The target is a CheW-like domain-containing protein from Cyanobacteriota.

Target sequence: MMDLAEFATSSLSTASITSLESLLSPPAAIEPLQKFLRFRLDTAQTMLLAVEDIAAVQTIPISDILPVPQMSPYVLGMSNWRGEALWLVDLFQQLGLKANTTWSGTTAERITTVSAIVIQSGRKSLGLVVPEIDEIEEHNPDSLLKPSPDLFPESILKFIKGYFKHDRSVVLSTTAVIQDLDLQIHQFNSF

Starting minibinder: MSGRERRRLERERRRLLEWMETYAKVGLLFIKDDEELLREYLERAGEILKRQYGEVWEEHEGDYERIKRETLEEHRRRVRERRRRQ

Structure prediction before any mutation:
């Protein structure tokens, strides 16, 4: 018995051969899976971030973060990343969730470093400080649903790219996060 | 010292000077009415750059003292100008 590829070649015109190659391609299992990094916002909440948006994951000494007074509380300051200025934000606070007290230095006074996910959109980079980075997962991007006001607090809705229904994993919008900081910086720079 | 090492040191020197200017500009932009806070910010920025650049920092510490002085003078000028407009 002829295999399916040989059958397609022997039975069809050139235009039909292209059609049959589409039918012989394995279904979605090879092409549509996308890699996401899972990270924690706090002890209970996690989010996903598309790996294609990540420039680096970096440990930054707190002593190397230059605080910039009078900016929003979620802006931790600036750091030097690869010879470039990198703004660092407490992502939990930026999303409008309750304040992240791990920075305050109460019972966690031994914390000397932070984990930052450096995201990039176009030519702009931003460091997202998060408590913990978990692992890389794969999801079918065609399964990503648009966020709904019925499912998410209004304060975080604009920062959500989408979610996956089967496990309710939520994907961060890197564009929205970078844009939110840019608007704040631009407001201070306009004279 | 090799040509490669010389070019590397010159790049580090240039980066250090650029960072001194960048941090001073950020301080002026965001700290508008508190000279003591700006002074503390500039001292903290210098400590970070000293730690990051080591011996290259020592060659340029005088440049940073000048930048700090000029930055504080510009801050006072901007504060006076804002008071006149109010």
């Amino acid at each position: 018995m002829m295999d399916l590829a040989e059958f397609a070649t022997s039975s069809l015109s050139t235009a039909s051969i292209t059609s049959l190659e589409s039918l012989l391609s394995p279904p979605a299992a090879i092409e549509p899976l996308q890699k996401f990094l899972r990270f924690r916002l706090d002890t209970a909440q996690t989010m996903l971030l598309a790996v294609e948006d990540i420039a680096a994951v970096q440990t930054i000494p707190i002593s190397d973060i230059l605080p910039v007074p009078q900016m929003s509380p979620y802006v931790l300051g600036m750091s030097n990343w690869r010879g470039e200025a990198l703004w660092l934000v407490d992502l939990f606070q930026q999303l409008g969730l309750k304040a992240n007290t791990t920075w305050s230095g109460t019972t966690a006074e031994r914390i000397t470093t932070v984990s930052a996910i450096v995201i990039q959109s176009g030519r702009k980079s931003l460091g997202l400080v998060v408590p913990e980075i978990d692992e890389i997962e794969e999801h079918n991007p065609d399964s990503l649903l648009k966020p709904s006001p019925d499912l998410f607090p209004e304060s975080i809705l604009k920062f959500i790219k989408g979610y996956f229904k089967h496990d309710r994993s939520v994907v961060l919008s890197t564009t929205a996060v970078i844009q939110d900081l840019d608007l704040q910086i631009h407001q201070f720079n306009s004279f | 010292m090799s040509g490669r090492e010389r070019r590397r040191l010159e790049r580090e020197r240039r980066r250090l000077l650029e960072w001194m200017e960048t941090y001073a500009k950020v301080g002026l932009l965001f700290i508008k009415d508190d000279e003591e806070l700006l002074r503390e910010y500039l001292e903290r920025a210098g400590e970070i750059l000293k730690r990051q650049y080591g011996e290259v920092w020592e060659e340029h510490e005088g440049d940073y003292e000048r930048i700090k002085r000029e930055t504080l003078e510009e801050h006072r000028r901007r504060v006076r100008e804002r008071r006149r407009r109010q």

All structures and binding changes here come from computer predictions, and none has been measured.

Is there any binding penalty from Q52Y, which replaces a glutamine in the binder's second helix that only grazes target D64 and N80?

Yes, a large predicted penalty, so the starting design remains the reference against which mutants are compared. The mutant cannot be placed reliably on the target. A rigid aromatic ring may be too bulky for this polar spot.

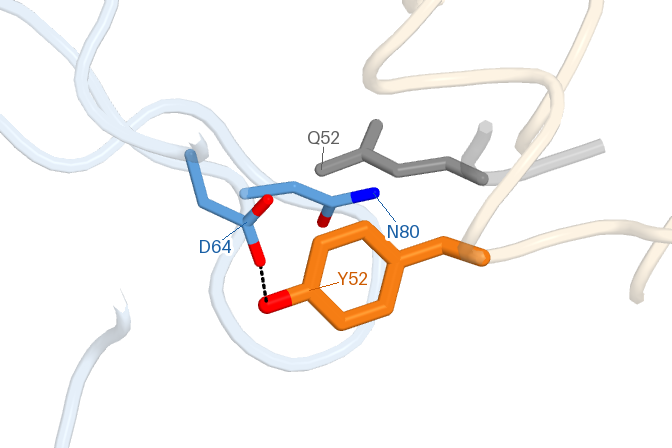
Q52Y is shown by target D64 and N80, with the old side chain gray, the new one orange and target residues blue. The close-ups each come from a single predicted structure, whose polar contacts are dashed; the text goes by what most predictions agree on, which may be fewer bonds.

Binder I31, in the loop between the first and second helices, rests against target P69. Can you tell me if I31Y compromises binding?

Yes, predicted binding is badly compromised, and the reference keeps I31. No trustworthy arrangement of the complex emerges, so the tyrosine's contacts are unknown. A compact aliphatic side chain plausibly fits against the proline better than a long ring with a polar tip.

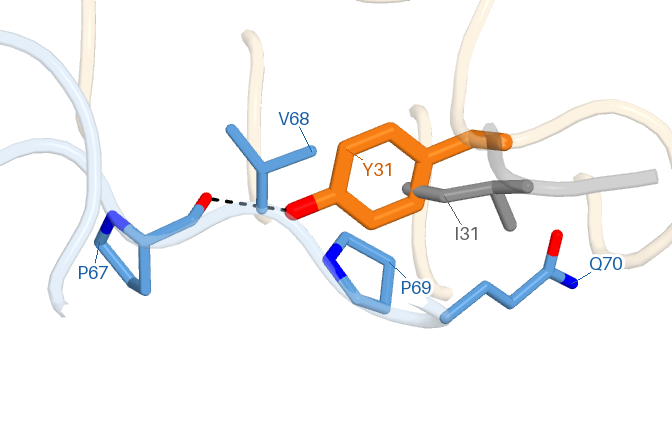
I31Y appears beside target P67, V68, P69 and Q70.

Would A45H, at a second-helix alanine that meets target L66, hurt how this binder sticks to the target?

Yes, it is predicted to hurt a great deal, and the swap is dropped. The mutant has no dependable docked position. Histidine is much larger and more polar than alanine, and it probably crowds the place where the helix passes the target's leucine.

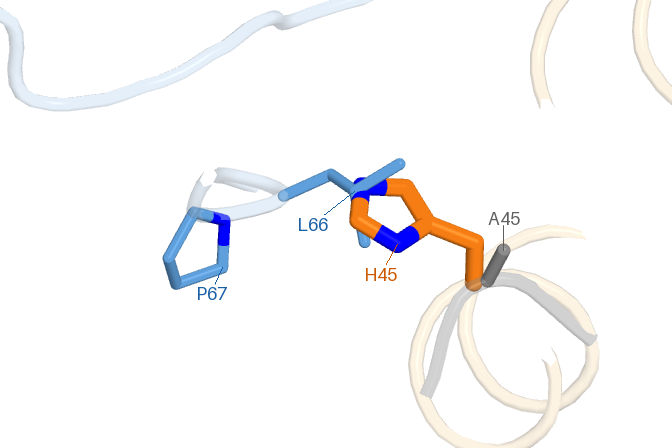
A45H is laid onto the earlier design's pose, next to target L66 and P67.

True or false: R15E and E18R together, at first-helix positions with no lasting target contact, would cost the binder some of its binding?

False; it gains a great deal of predicted binding, and this mutant becomes the reference. Neither new side chain touches the target consistently, so direct contacts do not explain the gain. The pair keeps the net charge but moves the charges along the helix, which might suit the target's electrostatics or the binder's own fold. This mutant alone cannot say which swap matters.

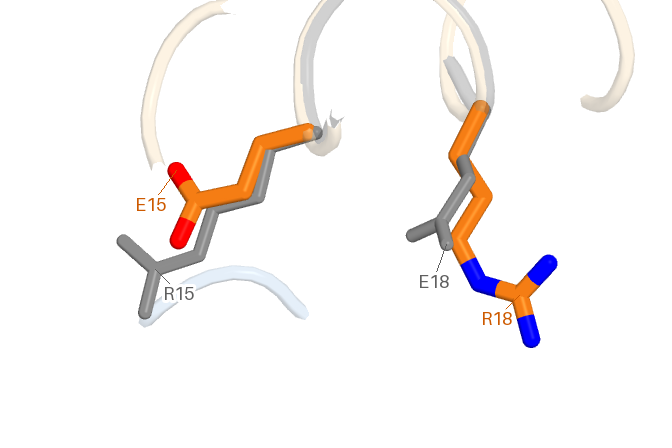
R15E and E18R are shown on the binder, with no target residue near enough to draw.

Binder K25, in the first helix, has no consistent partner on the target, while A45 lies against target L66. Suppose K25V and A45V were present: would this become a poorer binder?

Yes, a far poorer one by prediction, and neither swap is kept. The modelled complex is too uncertain to read contacts from. The blame cannot be divided, but after A45H it is reasonable to suspect that branched valine also takes up too much room at position 45.

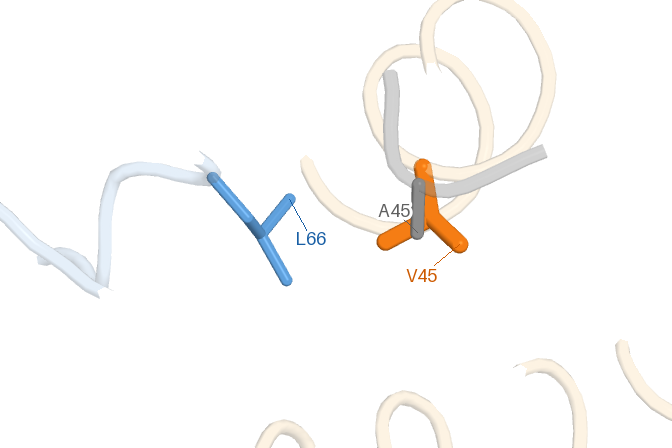
A45V is drawn with target L66.

Does K32P, at a binder loop lysine that just brushes target Q70, carry any binding penalty?

None is predicted, and no bonus either, so the reference stands. Proline brushes Q70 just as lightly, while binder V26 and Y41 lose contact with target V68. The loop seems to tolerate a stiffer backbone here, and the lysine's charge appears dispensable.

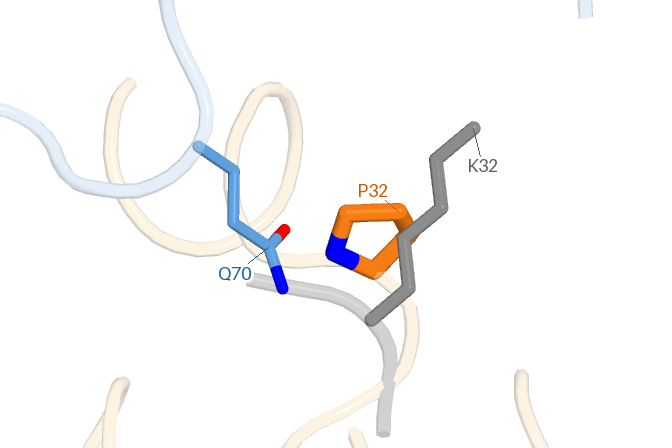
K32P is seen alongside target Q70.

At the end of the reference's first helix, L29 touches target F188, and F30 reaches target V68, M71, I185 and F188. Can you tell me if L29V with F30A compromises binding?

It doesn't; it greatly strengthens predicted binding, and both swaps pass into the new reference. V29 lies against target Q187, F188 and F191, A30 keeps only F188, and binder V26 picks up F191. Smaller side chains may let the helix settle against the aromatic residues near the target's C terminus, though the credit belongs to the pair. A large residue with many neighbours is not necessarily a good fit.

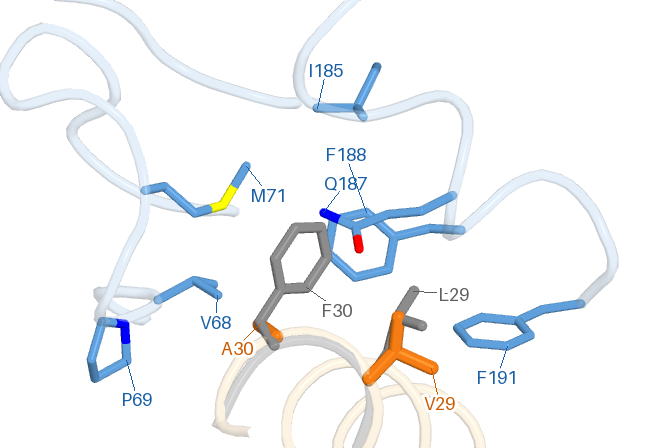
F30A and L29V are shown among target V68, P69, M71, I185, Q187, F188 and F191.

In the first helix, binder V26 nestles among target V68, M78, W87, F188 and F191, and A30 meets F188. Would V26M with A30R hurt how the binder sticks?

Yes, it is expected to hurt severely, and the reference is unchanged. M26 holds on to only M78 and W87. R30 lies along target V68 and M71 and hydrogen bonds to the backbone of Q70. Meanwhile binder K25 and V29 lose target F191, and V29 also loses Q187. The longer side chains probably push the target's C-terminal segment away, at a cost the new hydrogen bond cannot repay.

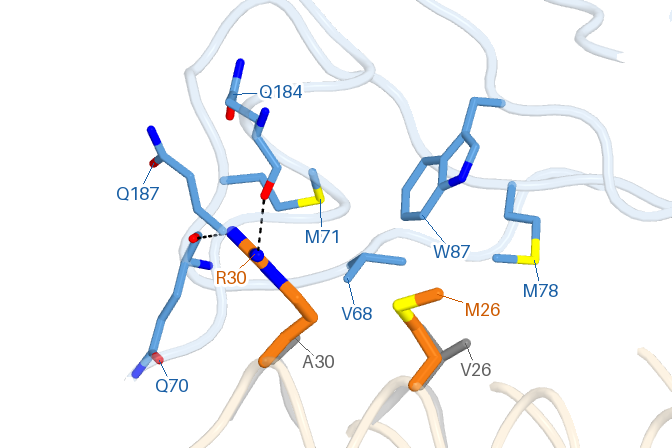
A30R and V26M appear with target V68, Q70, M71, M78, W87, Q184 and Q187.

True or false: D34S, at a binder loop aspartate in faint contact with target Q70, would cost some binding?

False; predicted binding is retained, though without a gain the swap is not adopted. Serine has no regular contact with the target, and binder L37 slips off target P69. Neither that contact nor the aspartate's charge seems essential.

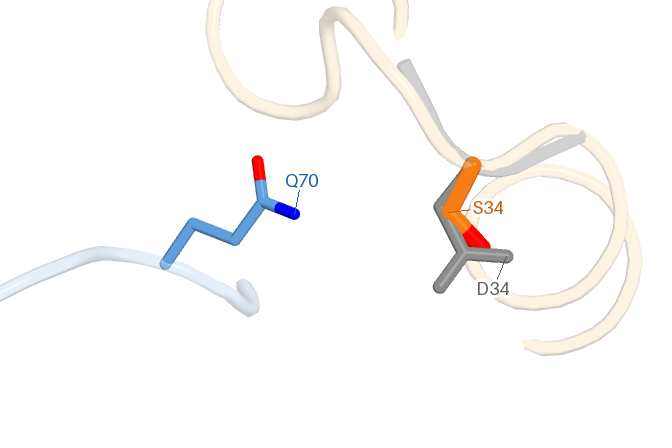
D34S is pictured near target Q70.

Suppose A30L alone were present, replacing the first-helix alanine that touches target F188. Would this become a poorer binder?

Yes, a much poorer one in the predictions, so alanine stays. Leucine reaches target V68, M71, W87 and F188, but binder V26 loses V68 and F188, and binder K25 loses target F191. Position 30 apparently gains contacts at its neighbours' expense. This single swap supports a preference for a small residue here, which also fits the designs carrying phenylalanine or arginine.

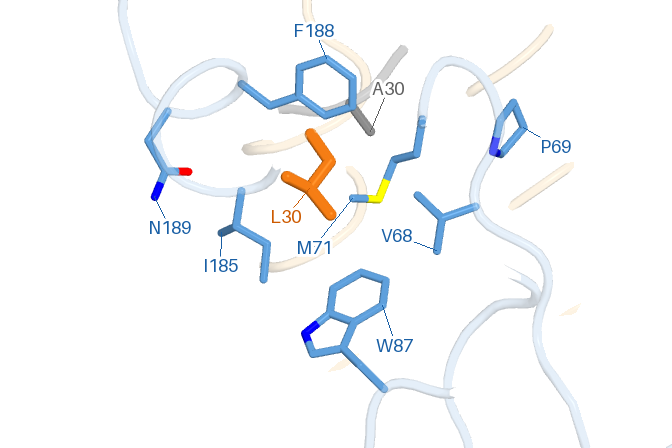
A30L is surrounded by target V68, P69, M71, W87, I185, F188 and N189.

Binder W19, in the first helix, covers target N80, G83, E84 and A85. Is binding increased, decreased or unchanged by W19L?

Increased, by a clear predicted margin, and this mutant takes over as the reference. Leucine touches the same target residues, while binder E15 now meets target G83 and binder Q52 hydrogen bonds to target N80. The smaller hydrophobic side chain may cover this turn and its flanking strands while letting nearby polar groups come closer.

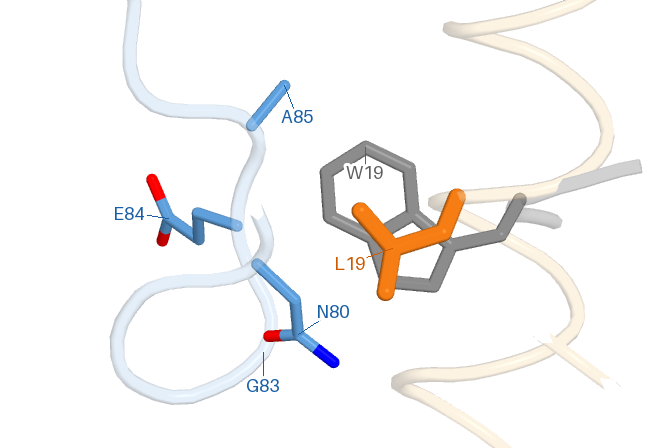
W19L is shown facing target N80, G83, E84 and A85.

In this reference, R18 on the first helix hydrogen bonds to the backbone of target G83. Any binding penalty from R18E?

None in the prediction, and no bonus either, so R18 is kept. Glutamate makes no lasting target contact, suggesting that the hydrogen bond is worth little. Since this undoes half of the earlier charge exchange, R15E may be the more important half, although other binder positions have changed in between.

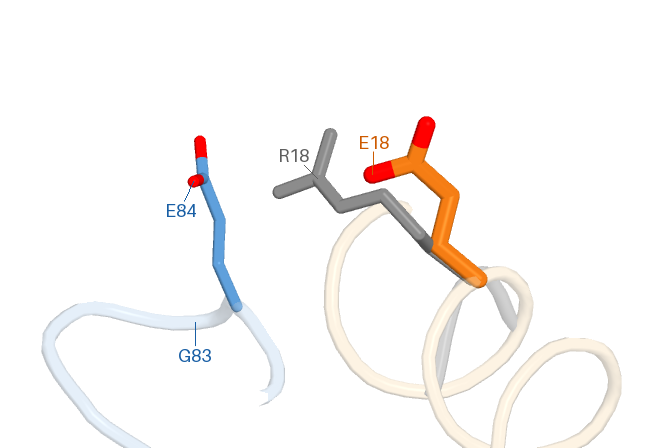
R18E is drawn beside target G83 and E84.

Binder Y53, in the second helix, hydrogen bonds to target N80. Can you tell me if Y53H compromises binding?

No, computed binding is essentially intact, and the reference stays as it is. Histidine only skims N80, and binder Q52 loses its own hydrogen bond to that residue. These bonds may bring little net benefit, as often happens when water can satisfy the same groups.

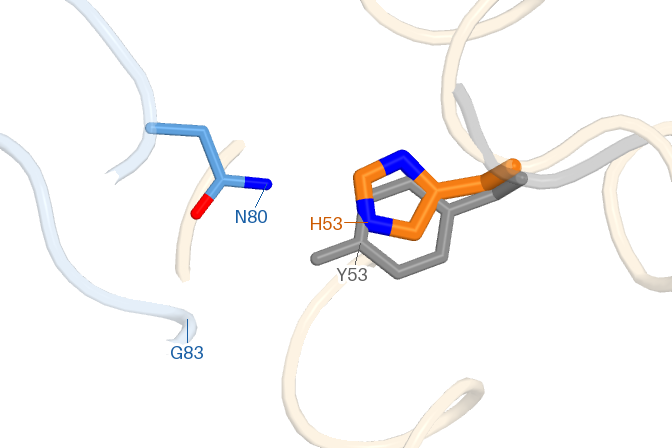
Y53H appears next to target N80 and G83.

Would A45G, which removes the second-helix methyl group resting on target L66, hurt how this binder sticks?

No, it is predicted to have no real effect, and A45 remains in the reference. Glycine hardly reaches L66. Taken with the histidine and valine mutants, this suggests that leaving room matters more at position 45 than making the contact.

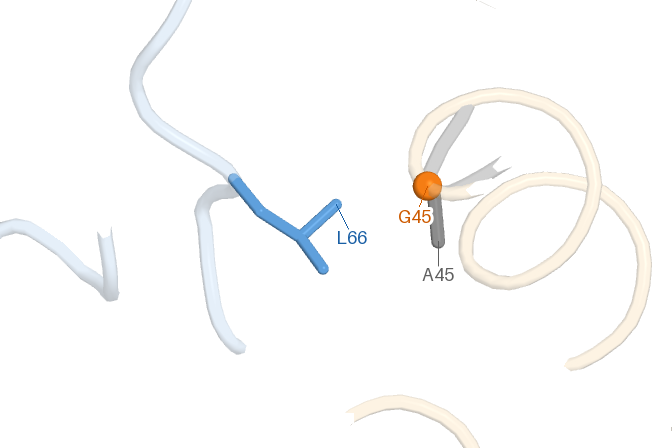
A45G is seen opposite target L66.

On the binder's first helix, Y23 leans on target L66 and M78, and V26 on target V68, M78, W87 and F188. True or false: Y23F with V26T would cost some binding?

False; modelled binding holds about level, and the pair is not carried forward. F23 keeps the tyrosine's partners, so the ring probably matters more than its hydroxyl. T26 loses F188 but keeps the rest, perhaps because threonine has nearly the size and branched shape of valine.

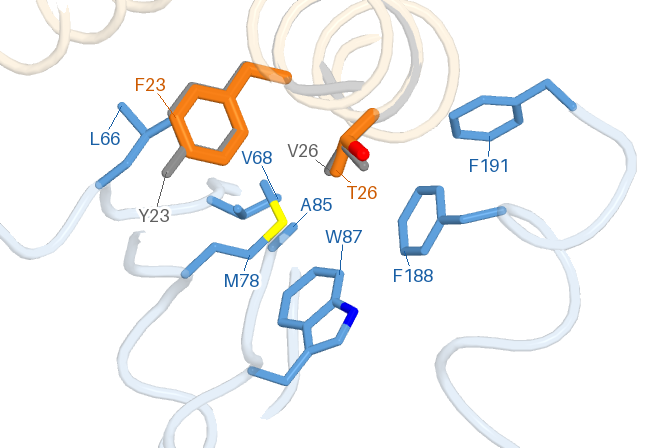
V26T and Y23F are shown with target L66, V68, M78, A85, W87, F188 and F191.

Which design ranks highest overall?

It is the one carrying R15E, E18R, W19L, L29V and F30A. It is predicted to bind far better than the start, and its interface is modelled with confidence.

Its sequence: MSGRERRRLERERRELLRLMETYAKVGLVAIKDDEELLREYLERAGEILKRQYGEVWEEHEGDYERIKRETLEEHRRRVRERRRRQ

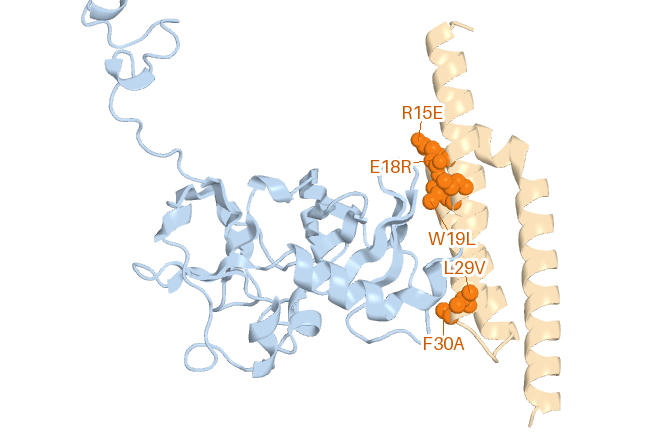
The whole final complex has the target in pale blue and the binder in pale orange, with side chains that differ from the start as orange spheres.

What does this target want from a binder?

The predictions favor a close-fitting hydrophobic face without excess bulk. On the binder's first helix, that means leucine over tryptophan at 19, an aromatic ring at 23 against target L66 and M78, and a compact branched residue at 26 against target V68, M78 and W87. Valine at 29 and alanine at 30 suit the region around target F188. Glutamate at 15 paired with arginine at 18 is also favored, though the arginine appears optional.

In the loop, binder I31 is preferred to tyrosine against target P69. On the second helix, Y41, R44 and I48 gather around target L66, and R51 forms a salt bridge with target D64, although no mutant tests those residues. Position 45 is best kept as small as alanine or glycine, while 32, 34 and 53 tolerate the swaps tried.

What the predictions mainly disfavor is added bulk at binder positions 30, 31, 45 and 52, even where, as at 30, the larger side chain makes new contacts of its own.